Designing a small binder for a transglycosylase SLT domain

How can a small helical protein cover a surface that is part oily and part charged? This site, on a transglycosylase SLT domain-containing protein from Flavobacteriaceae, sets aromatic and aliphatic side chains among polar ones, so a binder must bury hydrophobic surface while accommodating its charged neighbours.

Target sequence: MKLQSIPSQPKTISFANEKVPLDKYYVQERLDRELLVNTFWHSNTILVLKRSKKYFPIIEPILSKNGIPDDFKYLAVIESGLIHVKSPAGAEGFWQFMPQTAREYGLEVNADVDERLHLIKSTESAAAYLKYAYEVFGNWTLAAASYNAGMQRIQSAMNKQKAKSYYDLFLNEETSRYMHRLLANKVDF

Starting 64-residue binder: MKDYSGLTREEIRQFLRESYKAAKEQEKTGEDNEEEREAFFDFMRHMDEDEAYDILREVMEENQ

Computed backbone of the complex, before any changes:
Amino acid sequence: MKLQSIPSQPKTISFANEKVPLDKYYVQERLDRELLVNTFWHSNTILVLKRSKKYFPIIEPILSKNGIPDDFKYLAVIESGLIHVKSPAGAEGFWQFMPQTAREYGLEVNADVDERLHLIKSTESAAAYLKYAYEVFGNWTLAAASYNAGMQRIQSAMNKQKAKSYYDLFLNEETSRYMHRLLANKVDF
Amino acid sequence: MKDYSGLTREEIRQFLRESYKAAKEQEKTGEDNEEEREAFFDFMRHMDEDEAYDILREVMEENQ
């Protein structure tokens, strides 16, 4: 008897209305692996889903107001699990800004104040980053990947490899998995 | 980040069995064991062996 089934991936899926090329075996396999990982620790997925009931109503209108596709709420999910967490490298909050990047996008970060912990302001700053990334790439999937790898690395990879699609780029393992982690959470929610 | 290269198939299986036990305990109690959960996700993020995903499936199946 199976107590938890491994989810099948949908026949079609998009990110920010950009088609995910599930006809490519390596895309299917990477998505399946991230779904499997989330199913393995299903209780964590349930916890994050419960948090989303509280925080998505705050995040969603801010993304919408700033012209950011709704699917970017899942970026906050994979960055923080929708809790205030500080990474070993010093990234903080739902959106995991480093201090310098946070200041560049309008957040006060100093010894007395850390606005990365302010959900509304940090969501507005994340939206500003993503809006600028979209201006650079003309593509929401690449904008999202740039949140993980940085815009320069994505631009350099595209130029060197002469590729326009995230799914056609050869990137480091973390960045190659990043969008599939995001998509797996979209599927699970 | 830790380097998980060089682990044998049985070492990977034992780690994943312990992780799955912790995940099921969290399901029962509702209490998050952050340390074990983070260790699992860190392990999977740095795993670049296809075999690890096969073992992950096997561990889940043995607890069905």
């Amino acid at each position: 008897m199976k107590l938890q089934s491994i989810p099948s991936q949908p026949k079609t899926i998009s990110f920010a209305n950009e088609k995910v090329p599930l006809d490519k075996y390596y895309v299917q396999e990477r998505l399946d692996r991230e779904l499997l990982v989330n199913t393995f620790w299903h209780s964590n997925t349930i916890l994050v889903l419960k948090r989303s009931k509280k925080y998505f109503p705050i995040i969603e209108p801010i993304l919408s107001k700033n012209g950011i596709p709704d699917d970017f709420k899942y970026l906050a999910v994979i960055e923080s699990g929708l809790i205030h967490v500080k990474s070993p490298a010093g990234a903080e909050g739902f959106w995991q800004f480093m201090p310098q990047t946070a200041r560049e996008y309008g957040l006060e970060v100093n010894a007395d104040v850390d606005e990365r912990l302010h959900l509304i302001k940090s969501t507005e700053s994340a939206a500003a980053y993503l809006k600028y990334a979209y201006e650079v790439f003309g593509n929401w999937t690449l904008a999202a990947a740039s949140y993980n790898a940085g815009m320069q690395r994505i631009q350099s990879a595209m130029n060197k490899q002469k590729a326009k699609s995230y799914y056609d780029l050869f990137l480091n393992e973390e960045t190659s998995r990043y969008m599939h982690r995001l998509l797996a959470n979209k599927v699970d929610f | 980040m830790k380097d998980y290269s060089g682990l044998t198939r049985e070492e990977i299986r034992q780690f994943l069995r312990e992780s799955y036990k912790a995940a099921k305990e969290q399901e029962k109690t509702g209490e998050d064991n952050e340390e074990e959960r983070e260790a699992f996700f860190d392990f999977m993020r740095h795993m670049d062996e296809d075999e690890a995903y096969d073992i992950l499936r096997e561990v889940m199946e043995e607890n069905q």

Every structure here, and every gain, loss or tie in binding, is computed rather than measured. Each variant carries substitutions in the binder and is compared with the working design, the best so far.

Are phenylalanine 40 to glutamate and methionine 60 to tyrosine predicted to make the binder hold more tightly?

Result: No, less tightly. In helix 2, binder Phe40 lies against target Val37, Phe40 and Trp41. Glu40 hydrogen-bonds to target Asn44 but loses the target's phenylalanine. Tyr60, in helix 3, adds hydrogen bonds to the target backbone at Gln4 and Ile6, and the pose shifts. These bonds may not repay the lost aromatic packing.

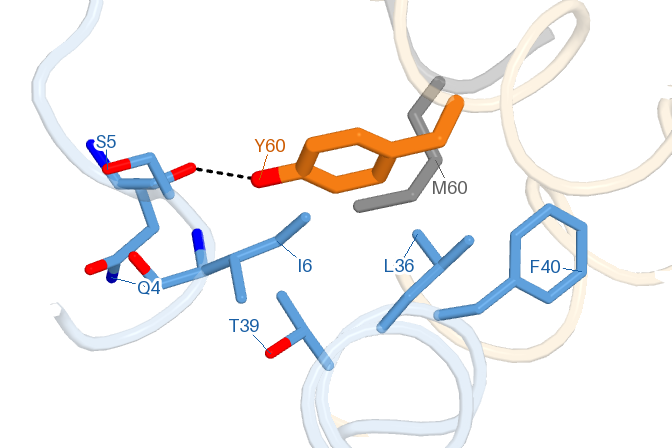
Methionine 60 to tyrosine near target Gln4, Ile6, Leu36 and Phe40, with the old side chain gray, the new one orange and target residues blue. Only one of the repeated predictions is pictured each time, with dashes for its possible hydrogen bonds; only those that persist from model to model count as bonds in the text.

What is the expected effect of lysine 24 to arginine, arginine 37 to leucine and phenylalanine 40 to histidine?

Result: Binding is expected to diminish greatly. Binder Lys24 has no stable contact, but Arg37 rests against target Trp41 and Asn44, so two substitutions disturb residues meeting that tryptophan. No reliable pose emerges, and the blame cannot be divided.

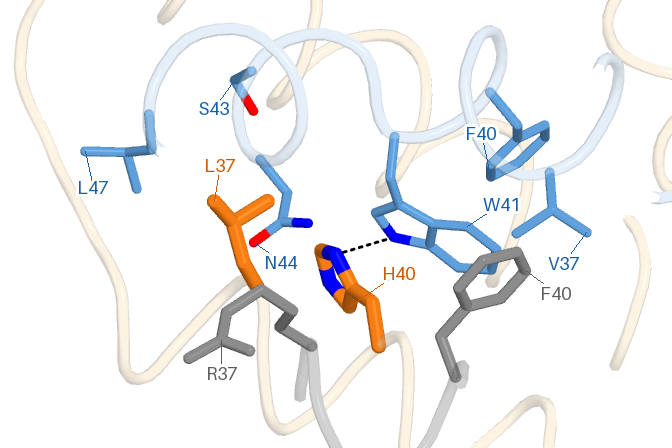
Arginine 37 to leucine and phenylalanine 40 to histidine, with target Val37, Phe40, Trp41 and Asn44.

Characterise the predicted outcome of phenylalanine 40 to histidine alone.

Result: Severely impaired binding, again without a dependable pose. In this setting, the smaller, more polar ring seems unable to replace phenylalanine against target Val37, Phe40 and Trp41.

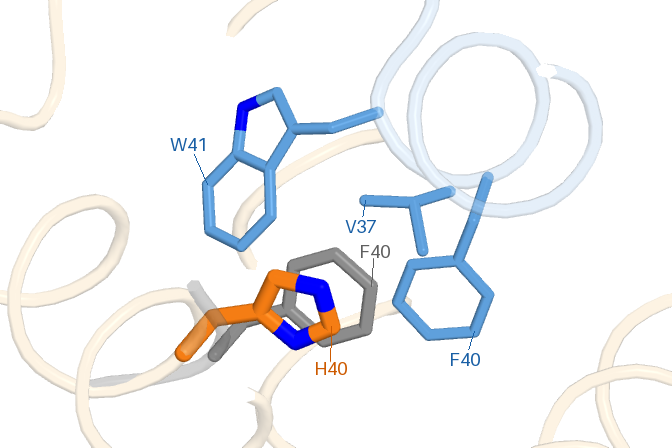
Phenylalanine 40 to histidine beside target Val37, Phe40 and Trp41.

Do tyrosine 20 to methionine, glutamate 27 to asparagine and arginine 37 to tyrosine give a stronger or weaker predicted binder?

Result: A much weaker one. The original residues touch target Phe40, Ser43, and Trp41 with Asn44, respectively. Losing the ring at binder position 20 may matter, but the variant cannot be placed with confidence and no substitution is isolated.

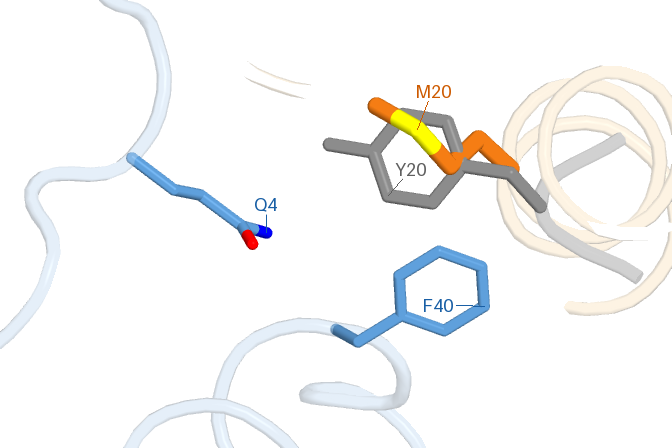
Tyrosine 20 to methionine, overlaid on the earlier pose, near target Gln4 and Phe40.

Is binding modelled as tighter with phenylalanine 40 to methionine, leucine 56 to glutamate and valine 59 to leucine?

Result: No, far less tight, with no credible pose. Binder Leu56 sits against target Leu36 and Phe40, while Val59 only grazes the latter. Putting a charge in this oily patch is plausibly costly, although the ring at binder position 40 disappears too.

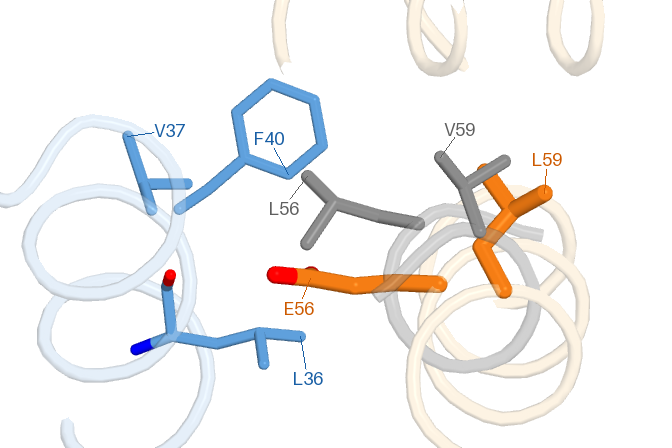
Leucine 56 to glutamate and valine 59 to leucine, overlaid on the earlier pose, with target Leu36, Val37 and Phe40.

How are glutamate 27 to histidine and aspartate 50 to glutamate expected to affect binding?

Result: They are expected to diminish it. Binder Glu27 leans on target Ser43, which His27 only brushes. Loop residue Asp50 forms a salt bridge with target Arg33 that the longer Glu50 loses, although binder Asp48 takes up the pairing. Either loosened contact could contribute.

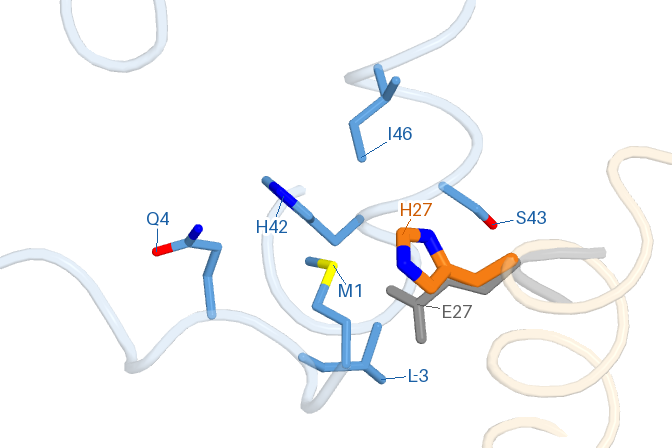
Glutamate 27 to histidine near target Leu3, Ser43 and Ile46.

What binding outcome is computed for glutamate 36 to methionine with glutamate 49 to leucine?

Result: Improved binding, and this becomes the working design. Binder position 36 only skims target Trp41 before and after, and loop position 49 has no lasting contact either way. Binder Asp50 gains packing against target Arg33, but the contacts explain little of the improvement.

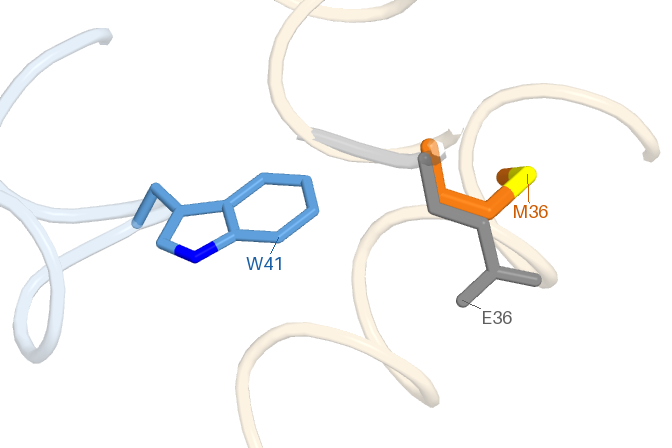
Glutamate 36 to methionine beside target Trp41.

Is the variant with asparagine 33 to threonine, methionine 36 to tyrosine and phenylalanine 40 to histidine predicted to be stronger or weaker?

Result: Stronger, and all three are carried forward. The pose shifts, and binder Tyr36 lies along target Trp41, Ser43 and Asn44, hydrogen-bonding to the backbone of Trp41 and Asn44. Binder His40 now meets target Trp41 and Asn44, while position 33 stays out of contact. Histidine is damaging by itself in the starting design, so its new surroundings probably accommodate it.

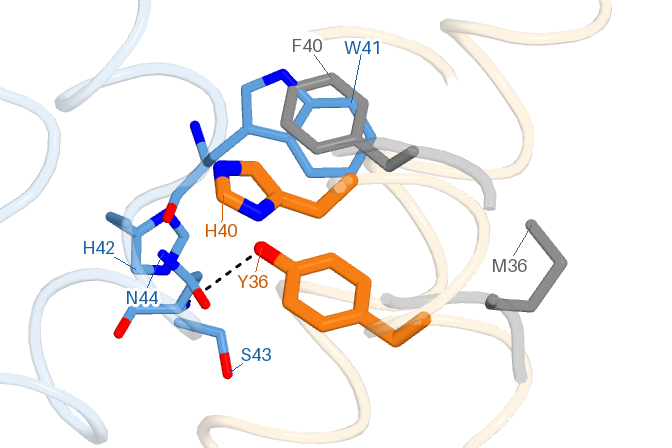
Phenylalanine 40 to histidine and methionine 36 to tyrosine near target Trp41, Ser43 and Asn44, with the old binder overlaid on the new pose.

Does aspartate 32 to histidine tighten predicted binding?

Result: No, it loosens it greatly. This binder loop residue touches target Leu47 and forms a salt bridge with target Arg51. Histidine keeps the leucine contact and hydrogen-bonds to target Ser43, but the bridge goes and the pose moves. The negative charge appears to be what counts.

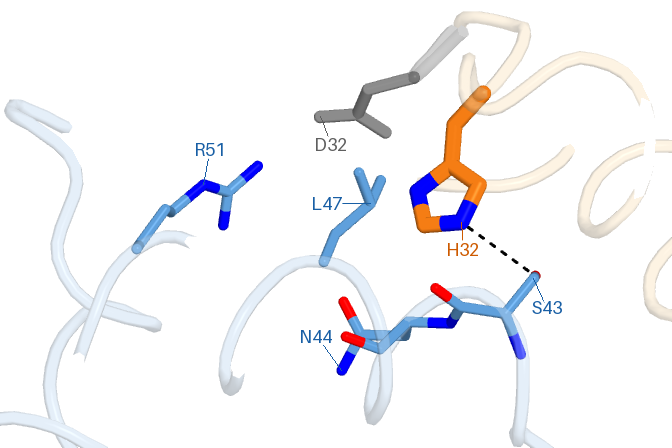
Aspartate 32 to histidine among target Ser43, Leu47 and Arg51.

What effect is expected from methionine 1 to glutamate and alanine 39 to phenylalanine?

Result: Sharply diminished binding is expected, and no convincing pose remains. Binder Met1 hardly reaches target Pro88, whereas Ala39 sits directly against target Trp41. Crowding by the bulky ring is a reasonable, untested explanation.

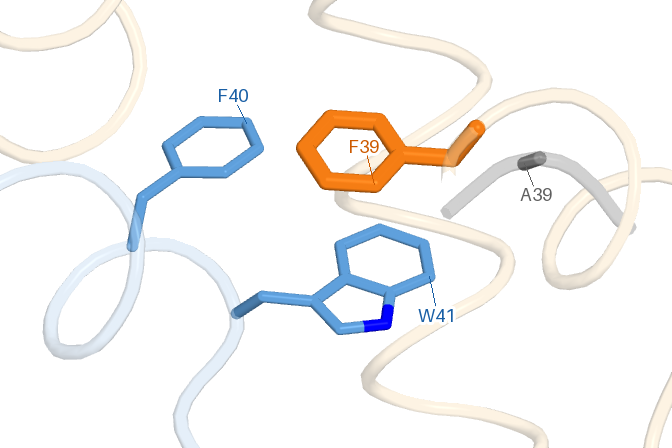
Alanine 39 to phenylalanine beside target Phe40 and Trp41.

Describe the modelled outcome of leucine 16 to glutamine.

Result: Heavily impaired binding. In helix 1, binder Leu16 contacts target Phe40, but glutamine finds no steady partner. The pose shifts, costing the hydrogen bonds from binder Gln26 and Glu27 to target Ser43 and His42. The hydrophobic leucine may help keep this helix in position.

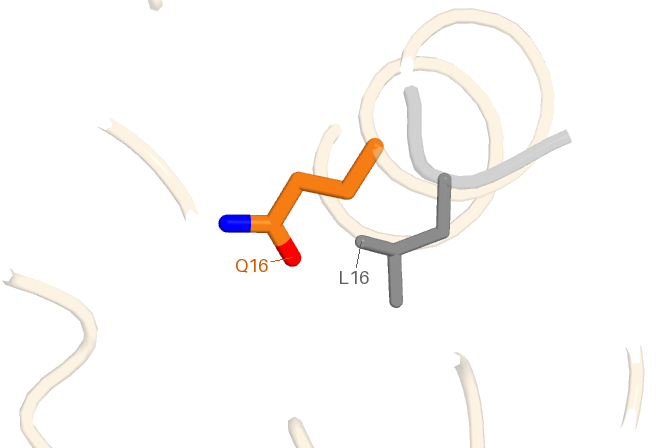
Leucine 16 to glutamine, with the old binder overlaid on the new pose and no target residue near enough to draw.

Which better describes the prediction for leucine 49 to asparagine, a stronger binder or a weaker one?

Result: A stronger binder, which becomes the working design. Binder Leu49 by now touches target Val37 and Arg177, with a backbone hydrogen bond to Glu173, and asparagine gives these up. As the pose shifts, binder Ala22 and Ala23 settle against target Trp41, while Leu16 leaves target Phe40 and Tyr36 loses a hydrogen bond. The benefit may come indirectly from this reseating.

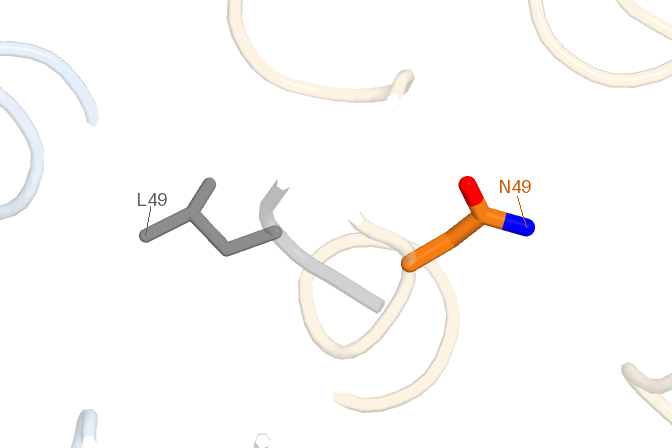
Leucine 49 to asparagine, with the old binder overlaid on the new pose and no target residue within drawing range.

Is the glutamate 27 to isoleucine variant computed to bind more tightly?

Result: No, much less tightly. Isoleucine makes fuller contact with target Ser43, and binder Tyr36 gains contacts. However, binder Gln26 loses its hydrogen bond to target Trp41, and binder Arg45 its salt bridge with target Glu174. These mixed changes do not clearly explain so large a drop.

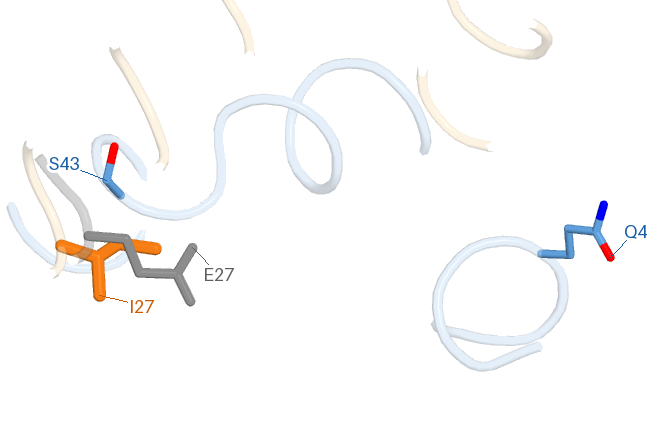
Glutamate 27 to isoleucine near target Gln4 and Ser43.

What should be expected of tyrosine 20 to tryptophan, alanine 22 to lysine and phenylalanine 41 to arginine?

Result: They are expected to enhance binding, and all three are kept. Binder Trp20 still meets target Phe40, Lys22 still meets target Trp41, and position 41 trades target Pro88 for Val85. The larger side chains at 20 and 22 may cover the aromatic pair better, outweighing a lost salt bridge between binder Arg45 and target Glu174, but none can be credited alone.

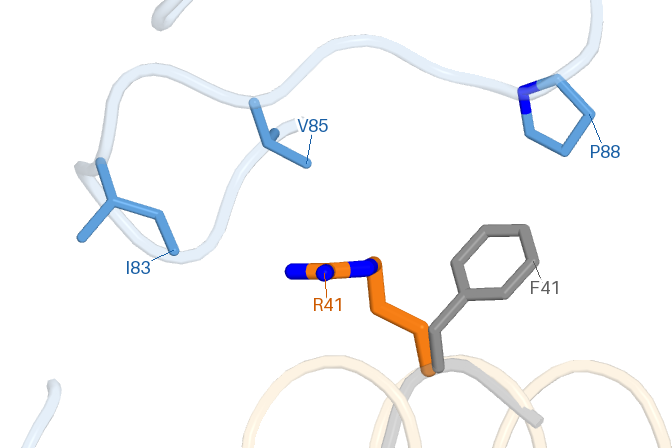
Phenylalanine 41 to arginine near target Ile83, Val85 and Pro88.

Characterise the predicted outcome of glutamate 31 to aspartate, phenylalanine 43 to methionine and tyrosine 53 to tryptophan.

Result: Greatly impaired binding. Binder position 31 still just grazes target Leu47, Met43 keeps the same partners (target Val37, Phe40 and Trp41), and Trp53 adds target Val37 to Arg33 and Leu36. Salt bridges form elsewhere, yet binder Ser19, Lys22 and Gln26 all lose their contacts with target Trp41, which may explain the decline.

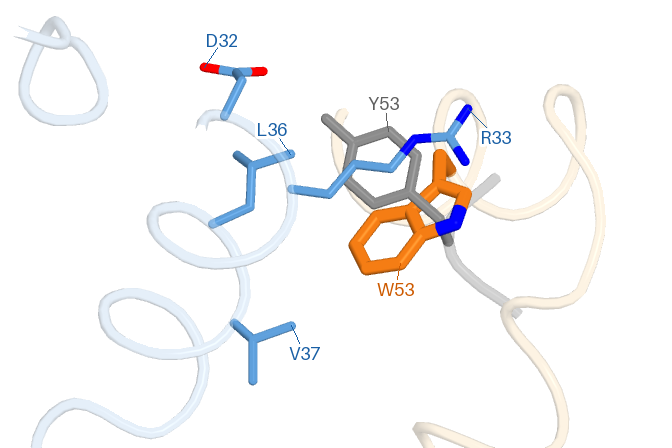
Tyrosine 53 to tryptophan beside target Arg33, Leu36 and Val37.

Do aspartate 48 to glutamate and glutamine 64 to arginine make the modelled binder stronger or weaker?

Result: Neither; it is predicted to bind about equally, and the working design stands. Binder Asp48 pairs with target Arg177 but also sits near the like charge of Glu174. Glutamate withdraws from both, so attraction and repulsion perhaps cancel. Binder position 64 loses only glancing contacts with target Lys2 and Gln4.

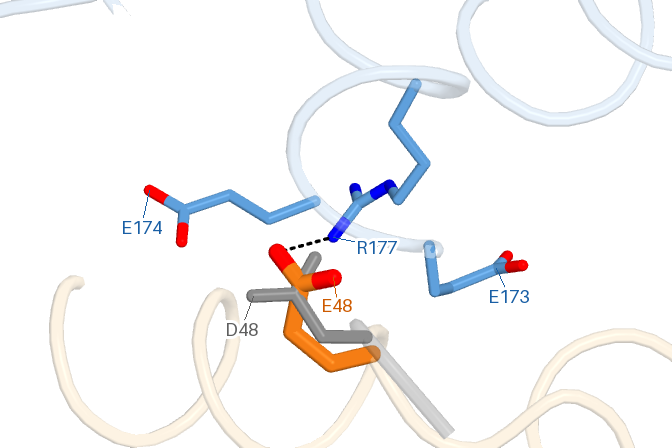
Aspartate 48 to glutamate near target Glu173, Glu174 and Arg177.

The best design overall is predicted to bind far better than the start, with a confidently modelled interface. It differs by Trp20, Lys22, Thr33, Tyr36, His40, Arg41 and Asn49.

Final sequence: MKDYSGLTREEIRQFLRESWKKAKEQEKTGEDTEEYREAHRDFMRHMDNDEAYDILREVMEENQ

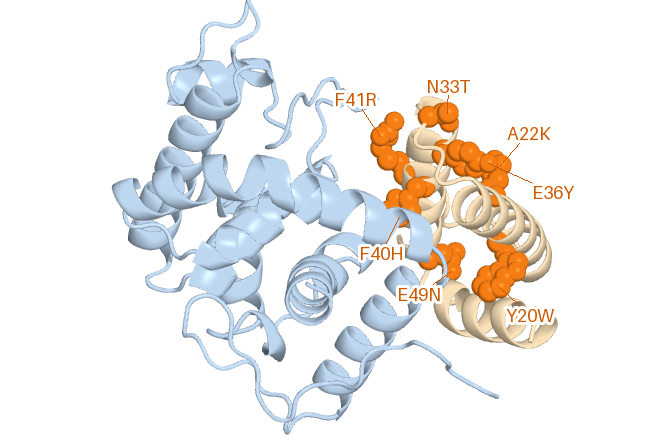
The final complex, with the target pale blue, the binder pale orange and the side chains that differ from the start as orange spheres.

The predictions favor a binder that surrounds target Phe40 and Trp41 and covers neighbouring Leu36 and Val37. On the hydrophobic side, that means aromatic binder residues at 20, 43 and 53, with aliphatic Met44, Leu56, Val59 and Met60. Around target Trp41, they favor small Ser19, Ala23 and Ala39, the longer Lys22, and hydrogen bonds from Gln26 to target Trp41 and Ser43. Binder position 40 does best with a ring, phenylalanine in the starting pose or histidine reaching target Asn44 in the final one. At the edge, an acidic binder residue 32 facing target Arg51 has direct support.

The predictions argue against removing that charge, or replacing binder Leu16 with glutamine or Glu27 with isoleucine, even though neither position is a main contact in the final complex. Less certainly, they discourage bulk at binder position 39 and charge at 56. Extra contacts tend not to help when they loosen the hold on target Trp41.